# Nanobody replacements against an archaeal NusA-like factor

The site on this NusA-like transcription termination signal-binding factor, from a Candidatus Woesearchaeota archaeon, posed a mixed chemical problem. Leucines and methionines on a helix lay beside a strand carrying opposite charges, so a binder had to cover greasy surface while accommodating polar groups next to it.

Target sequence, possibly a single domain: MKITYTKELLAVMKLFMRVTGALLKDSFEFDHTLYFVVEPGHIGKAIGKGGSTVRELQEKFKKHVRVVEYNSDVTRFVQNLIYPLKVDGITVENGKLIIKSDDRAVRGQLIGRNAKNLNMLREVATRYFKISTIQVE

Starting nanobody (VHH): DVQLVESGGGLVQPGGSLRLSCAASESIFSGNIMAWYRQGPGEQRELVAVILPGGKTIYADSVKGRFTISRDNAKNMVYLLMSNLRPEDTAVYYCNRLQREPWGQGTQVTVSS

Co-folded model of the target and the binder:
Amino acid sequence: MKITYTKELLAVMKLFMRVTGALLKDSFEFDHTLYFVVEPGHIGKAIGKGGSTVRELQEKFKKHVRVVEYNSDVTRFVQNLIYPLKVDGITVENGKLIIKSDDRAVRGQLIGRNAKNLNMLREVATRYFKISTIQVE
Amino acid sequence: DVQLVESGGGLVQPGGSLRLSCAASESIFSGNIMAWYRQGPGEQRELVAVILPGGKTIYADSVKGRFTISRDNAKNMVYLLMSNLRPEDTAVYYCNRLQREPWGQGTQVTVSS
Repeated sequence: MKITYTKELLAVMKLFMRVTGALLKDSFEFDHTLYFVVEPGHIGKAIGKGGSTVRELQEKFKKHVRVVEYNSDVTRFVQNLIYPLKVDGITVENGKLIIKSDDRAVRGQLIGRNAKNLNMLREVATRYFKISTIQVE
Repeated sequence: DVQLVESGGGLVQPGGSLRLSCAASESIFSGNIMAWYRQGPGEQRELVAVILPGGKTIYADSVKGRFTISRDNAKNMVYLLMSNLRPEDTAVYYCNRLQREPWGQGTQVTVSS
């Protein structure tokens, strides 16, 4: 499973911005889910009270929708991207981002079948940050 | 703080070509969706082409097949190759992130009828 783009991507992005009022940084599709990366401080607008705006977008797009808040700190961004997974720590060492979890099930979810989730994390994070890779320990 | 500098515009005959360039600061360019807009006389600024951080390109129907947007991430540059130009393409062309301040001065493209 790789990152893809919907055929109507421009219309999808325009509708997202019109409905939410949020400043959009990036958009892509992965694992049947539309991702919208929004600027810091715009996550509340994009989700709406009780998730109401996300549910509206999901009905309009007929797809699962995830909104991820950008952060200029790569460890905070990756924490936002893996939400709701809880990990023991995220650090950068020698240009590598390290996600640590003592929970085998959480590590399995971070990596995903055939490393699909880990590869998505790597592709997205390297768009914005100068890191060589992401590892799960 | 250098923000956005558009260049490459000029006077061209119908059917001609131009290549527009945009130098952006790293803070504006890096990891962001970049776009070209244009504004004709007495008109609102309209979106012409978009390039996403992952490289996907999207075009307005009026320029599809004639214009090509590209980016050079190492140089923080965005380009618009315009071919088969028409008088209705006459406008000031701007590059930017999606719908955000600040804007550059733009570059004038004039296609003589």

All structures and binding outcomes here came from a prediction model, and none was measured in an assay. Positions are numbered sequentially along each chain, without an antibody numbering scheme. A script chose the replacements, and each step was compared with the current lead, initially the starting nanobody.

## Step 1: G to L at position 31, R to E at position 100

The binder's G31, in CDR1, grazed target K25, R127 and Y128. Its R100, in CDR3, lay against target L23 and E39, hydrogen-bonded to the L24 backbone and formed a salt bridge with E39. With both replaced, predicted binding was weaker, and no reliable pose emerged. Glutamate may have been repelled by target E39, although the leucine could also have contributed.

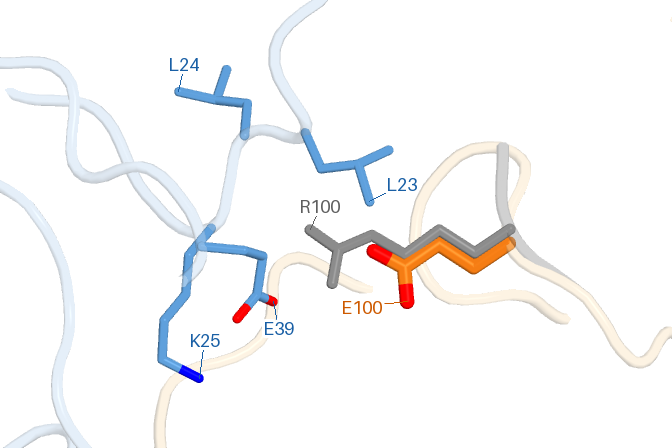
R to E at position 100, laid onto the earlier pose near target L23, L24, K25 and E39, with the old side chain gray, the new one orange and target residues blue. These views use one predicted model apiece and draw its polar contacts as dashes; the description keeps to bonds found in a majority of the models.

## Step 2: S to D at position 30

S30, in the binder's CDR1, made only marginal contact with target K25. The aspartate variant came out behind in the prediction and could not be placed with confidence. An acid near a lysine might seem favorable, and the contacts did not explain the loss.

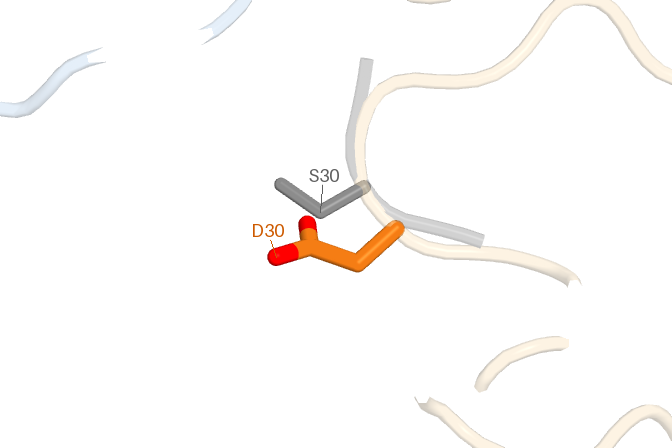
S to D at position 30, with no target residue close enough to be drawn.

## Step 3: K to V at position 56

The binder's K56, in CDR2, rested against target Y5. Valine was inferior by the score and left the pose uncertain. Lysine's long carbon chain can lie along an aromatic ring, and a short, branched side chain may have failed to reproduce that fit.

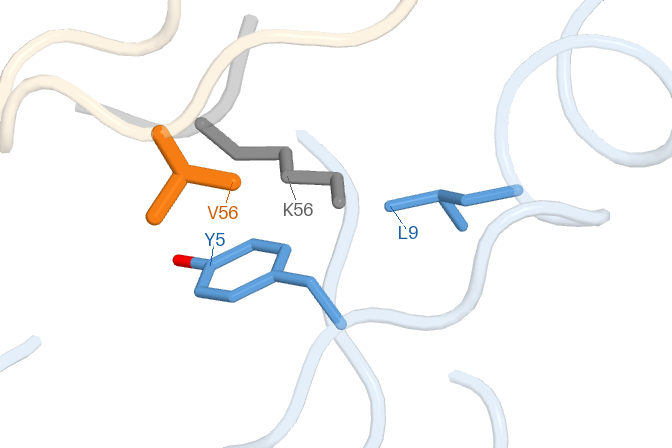
K to V at position 56, beside target Y5 and L9.

## Step 4: K to E at position 56

This replacement reversed the charge of the same binder lysine next to target Y5. Predicted binding was greatly reduced, with no dependable pose. A carboxylate is a poor partner for an electron-rich ring face, which may have added to the cost of losing lysine.

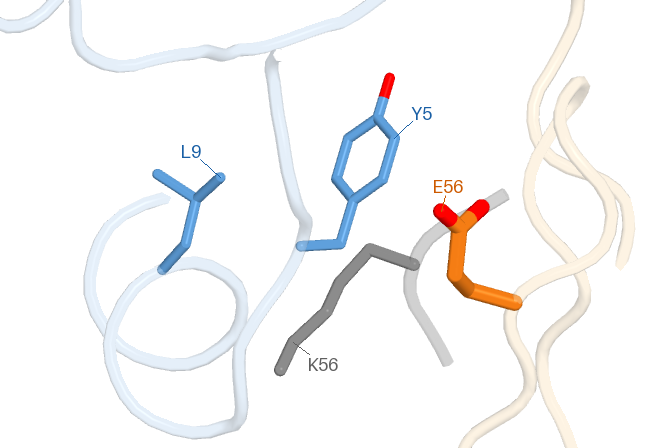
K to E at position 56, beside target Y5 and L9.

## Step 5: K to I at position 56

Isoleucine offered a purely hydrocarbon side chain where the binder's K56 met target Y5. It came out far behind in the prediction, and the model settled on no trustworthy arrangement. Together with valine, this suggested that hydrophobicity alone could not substitute for lysine.

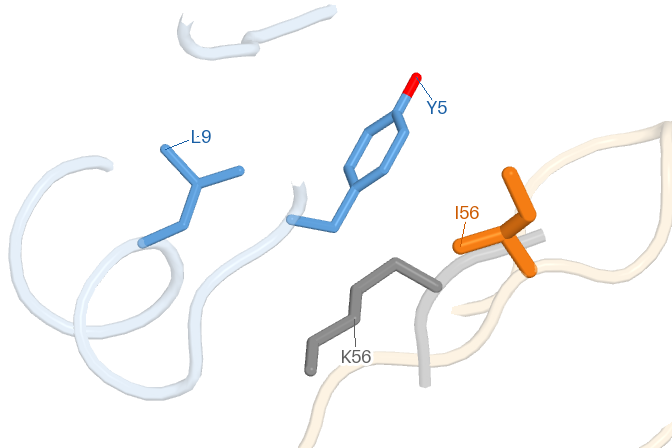
K to I at position 56, beside target Y5 and L9.

## Step 6: I to W at position 33, G to S at position 54

The binder's I33, in CDR1, sat against target L24, K25 and D26 and shared a backbone-to-backbone hydrogen bond with K25. G54, in CDR2, brushed target Y5 and R127. Predicted binding was much weaker for the pair, and the pose was unresolved. Tryptophan may have been too bulky for such a close approach to the strand, but this step did not isolate it.

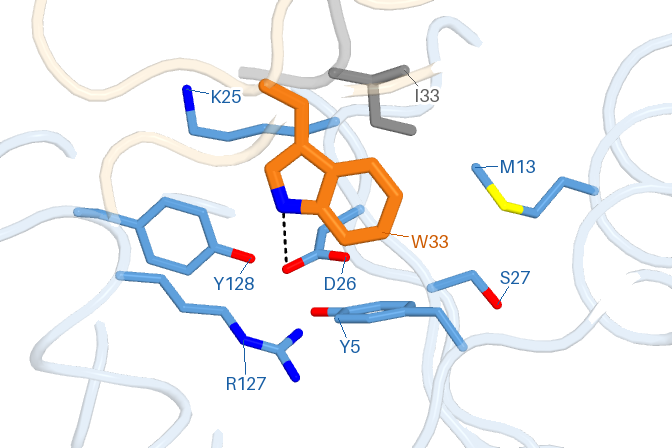
I to W at position 33, among target Y5, M13, K25, D26, S27, R127 and Y128.

## Step 7: K to R at position 56

Arginine preserved the length and positive charge, roughly, of the binder lysine lying on target Y5. The variant was far inferior by the score and had no credible pose. Charge alone was therefore insufficient too. Lysine's slender, flexible shape may have mattered, though the contacts did not establish why every alternative fell short.

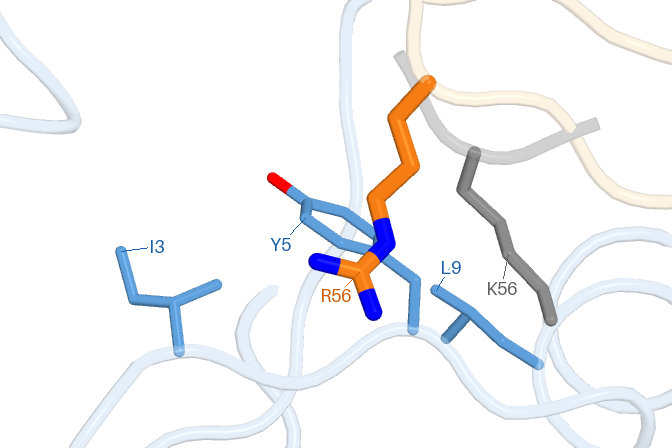
K to R at position 56, near target I3, Y5 and L9.

## Step 8: G to P at position 31

This time the binder's G31, in light contact with target K25, R127 and Y128, was replaced alone. Predicted binding was improved, and the variant became the current lead. P31 kept those light contacts and also grazed target Y70, while binder R100 stopped packing against target E39. With so little new contact, a plausible reason was that proline restricted the CDR1 backbone to a shape suited to the site.

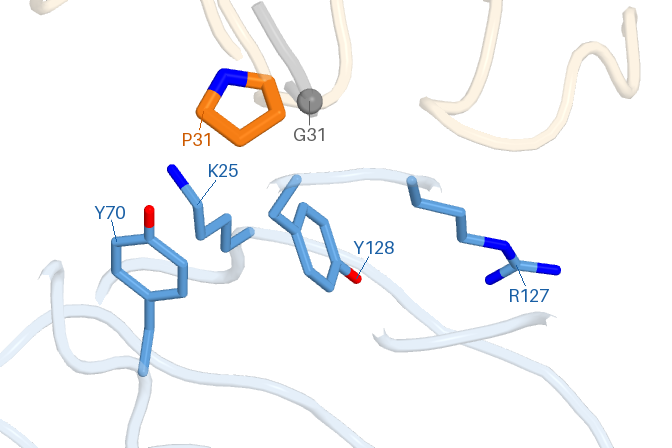
G to P at position 31, near target K25, Y70, R127 and Y128.

## Step 9: P to A at position 53

In the current lead, which now carried P31, the binder's CDR2 residue P53 nestled against target D26 and Y128. Alanine left predicted binding much weaker and the placement unreliable. Removing the ring probably cost both a compact contact surface and a restraint on the loop.

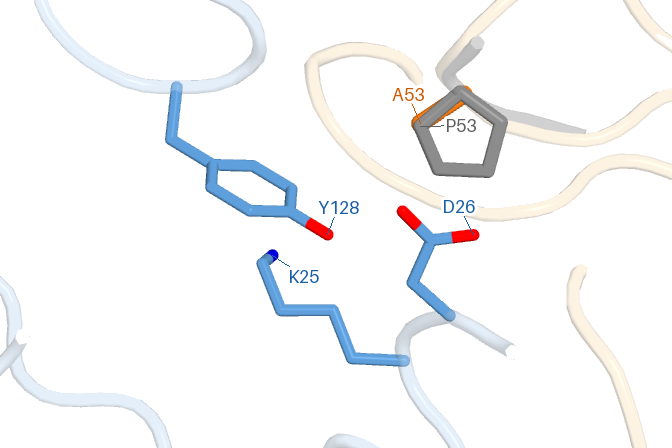
P to A at position 53, near target K25, D26 and Y128.

## Step 10: I to L at position 33, R to G at position 100

Binder I33 lay along target L24, K25 and D26 with its backbone bond to K25, and binder R100 leaned on target L23. The double replacement came out far behind in the prediction.

The pose shifted, leaving L33 against target M17 and G100 without a lasting contact. Binder L98 gained contact with target L10, but binder N32 lost its hydrogen bond to target K25, and binder P53 left target Y128. Isoleucine's branching near the backbone favors an extended conformation, so leucine may have held the strand contact less well. The missing arginine side chain could equally have mattered.

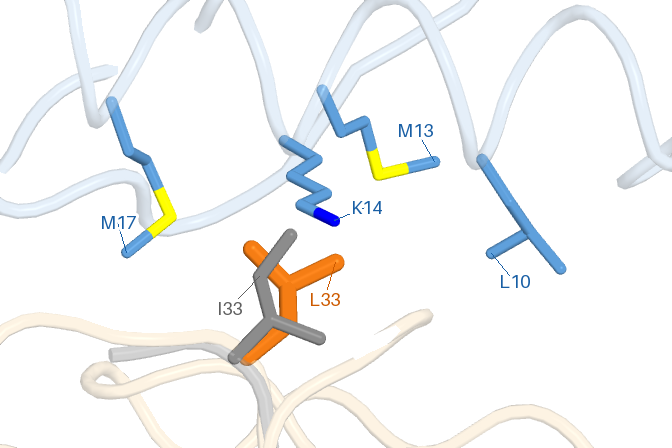
I to L at position 33, with the old binder laid onto the new pose near target L10, M13, K14 and M17.

## Step 11: V to D at position 50, L to D at position 52

In the binder's CDR2, V50 lightly touched target L10 and M13, and L52 covered target Y5, L9 and M13. Predicted binding was sharply reduced with the two aspartates, and no convincing pose remained. Burying charges against this nonpolar patch would probably have meant shedding water without gaining polar partners.

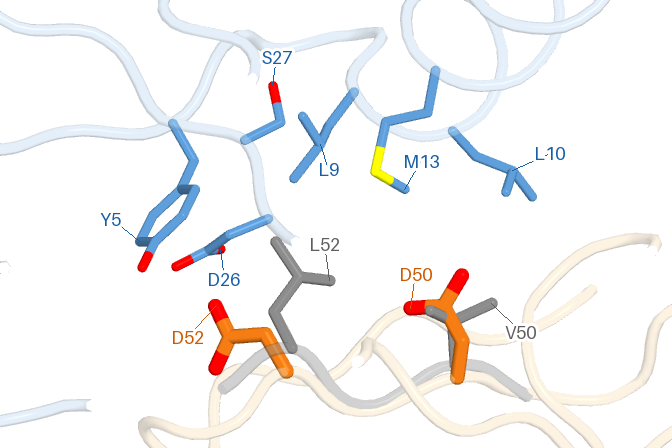
L to D at position 52 and V to D at position 50, laid onto the earlier pose near target Y5, L9, L10, M13, D26 and S27.

## Step 12: P to L at position 31, P to E at position 53

Binder P31 skimmed target K25, Y70, R127 and Y128, while binder P53 pressed on D26 and Y128. By the score, the variant was far inferior. It adopted a different pose, in which L31 had no persistent contact and E53 only brushed target K14. Losing both prolines may have loosened the loops, and the original pose would have put glutamate near the acidic target D26.

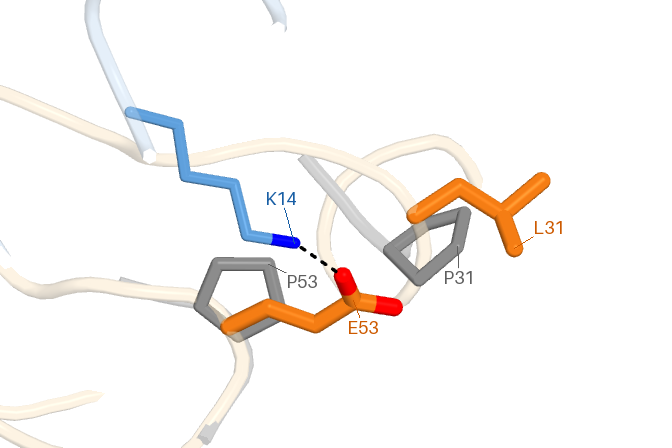
P to E at position 53 and P to L at position 31, with the old binder laid onto the new pose near target K14.

## Step 13: P to K at position 53

Here a positive side chain replaced the binder proline that met target D26 and Y128. Predicted binding was far weaker, and the complex could not be modelled confidently. The chance of a salt bridge to D26 did not compensate. As with alanine, the likeliest problem was the loss of proline's shape and rigidity.

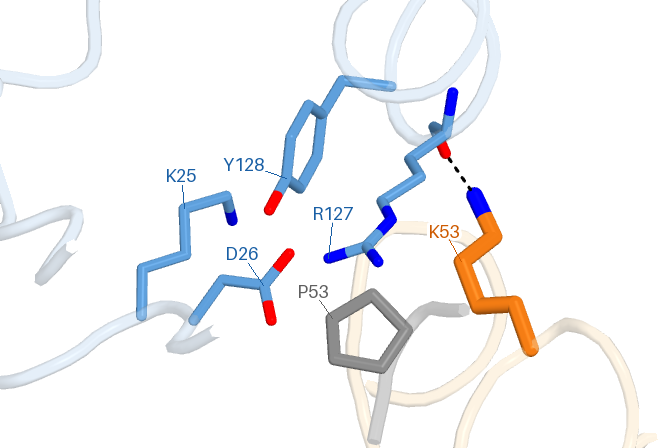
P to K at position 53, near target K25, D26, R127 and Y128.

## Step 14: N to M at position 32, G to Y at position 54

The binder's N32, in CDR1, hydrogen-bonded to target K25, and its G54 just reached target Y5 and R127. This pair fell far behind in the prediction and yielded no secure pose. Methionine lacks asparagine's hydrogen-bonding amide, and tyrosine may have crowded CDR2. Their effects could not be separated.

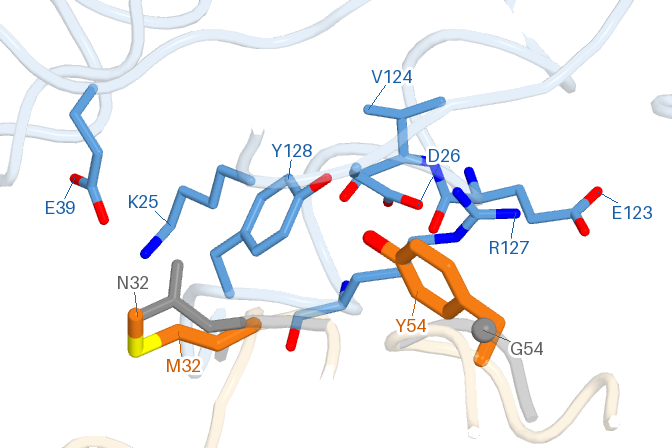
G to Y at position 54 and N to M at position 32, laid onto the earlier pose near target K25, D26, E39, E123, V124, R127 and Y128.

## Step 15: N to W at position 32, L to S at position 52

These replacements involved binder N32, bonded to target K25, and binder L52, seated on target Y5, L9 and M13. Predicted binding was heavily reduced, with the pose in doubt. A large ring at the polar contact and a small hydroxyl at the greasy one may each have mismatched the opposing surface.

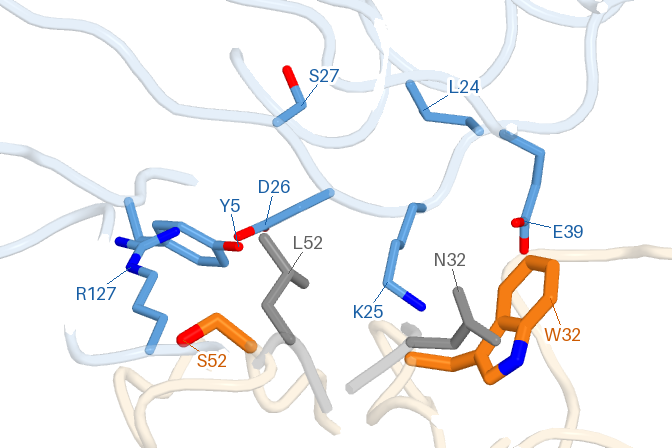
L to S at position 52 and N to W at position 32, near target Y5, L24, K25, D26, S27, E39 and R127.

## Step 16: N to Q at position 32, I to Y at position 33

Binder N32 and I33 both hydrogen-bonded to target K25, and I33 also lay against L24, K25 and D26. The variant was greatly inferior by the score and lacked a reliable pose. Glutamine kept the amide but moved it outward, while tyrosine added bulk. Either could have disturbed the close fit along the target strand.

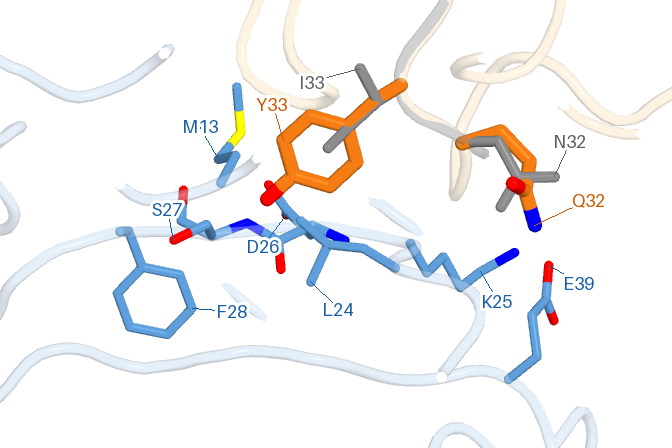
I to Y at position 33 and N to Q at position 32, laid onto the earlier pose near target M13, L24, K25, D26, S27, F28 and E39.

## Step 17: I to S at position 28, G to S at position 54

The binder's I28, in CDR1, had no regular target contact, and its G54 grazed target Y5 and R127. Predicted binding was stronger, and both serines joined P31 in the current lead.

S28 still made no lasting contact and S54 only brushed target R127, but binder S30 gained a hydrogen bond to target Y70. A small adjustment of the loops may have been responsible, though neither serine could be credited alone. Tolerance of S54 here pointed toward tryptophan as the problem in step 6, albeit in a different background.

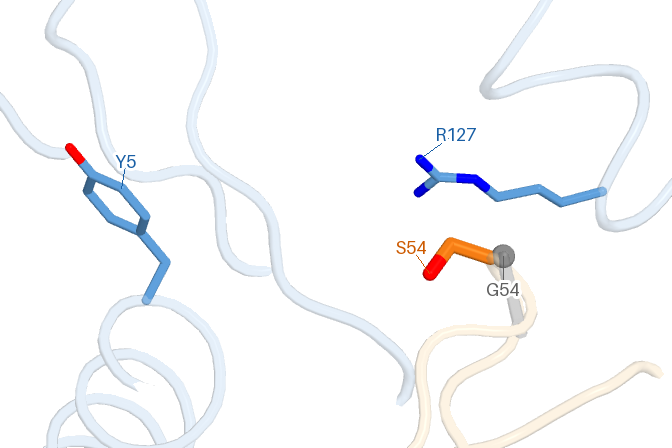
G to S at position 54, near target Y5 and R127.

## Step 18: Q to L at position 99, E to D at position 101

In the binder's CDR3, Q99 lightly contacted target K14 and M17, while E101 made no consistent contact. The variant came out far behind in the prediction, without a dependable pose. Such sparse contacts did not explain the result, although the shape of CDR3 may have changed.

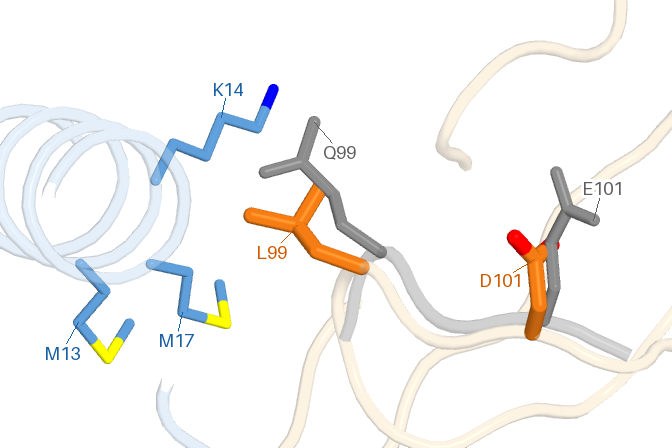
Q to L at position 99 and E to D at position 101, laid onto the earlier pose near target M13, K14 and M17.

## The resulting design

The best design came from step 17 and carried I to S at position 28, G to P at position 31 and G to S at position 54. It was far superior to the start by the score, and its interface was predicted with confidence.

Final sequence: DVQLVESGGGLVQPGGSLRLSCAASESSFSPNIMAWYRQGPGEQRELVAVILPSGKTIYADSVKGRFTISRDNAKNMVYLLMSNLRPEDTAVYYCNRLQREPWGQGTQVTVSS

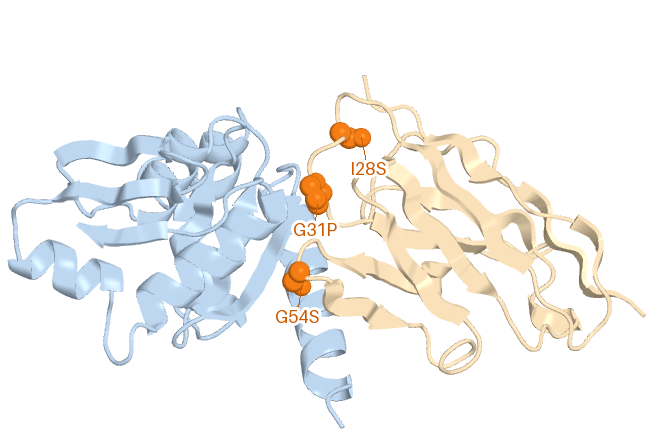
The whole final complex, with the target pale blue, the binder pale orange and side chains that differ from the start as orange spheres.

## What the predictions favored at this site

The predictions favored compact CDR1 residues gathered around target K25. In the final model, binder S30 and N32, and the backbones of P31 and I33, all hydrogen-bonded to it. S30 also bonded to target Y70, and I33 lay along L24, K25 and D26. Binder P31 and P53 both packed against target Y128, with P53 also meeting D26.

The target helix was matched by aliphatic side chains. Binder L47 and I58 covered target L10, I58 also met T6, and binder L52 and L98 covered M13, with L98 extending to M17. Binder R100 rested on target L23. Salt bridges joined binder D61 to target K7 and binder R97 to target E39, although neither was tested by replacement.

Single replacements supported proline at binder positions 31 and 53, serine over aspartate at 30, and lysine at 56, even though K56 was not among the final model's main contacts. Paired replacements argued more tentatively against larger side chains at 32 and 33, acids at 50, polar residues at 52 and removing the arginine at 100. Overall, the predictions favored keeping the close strand contact and the hydrophobic cover of the helix, with only small or rigid side chains introduced at their margins.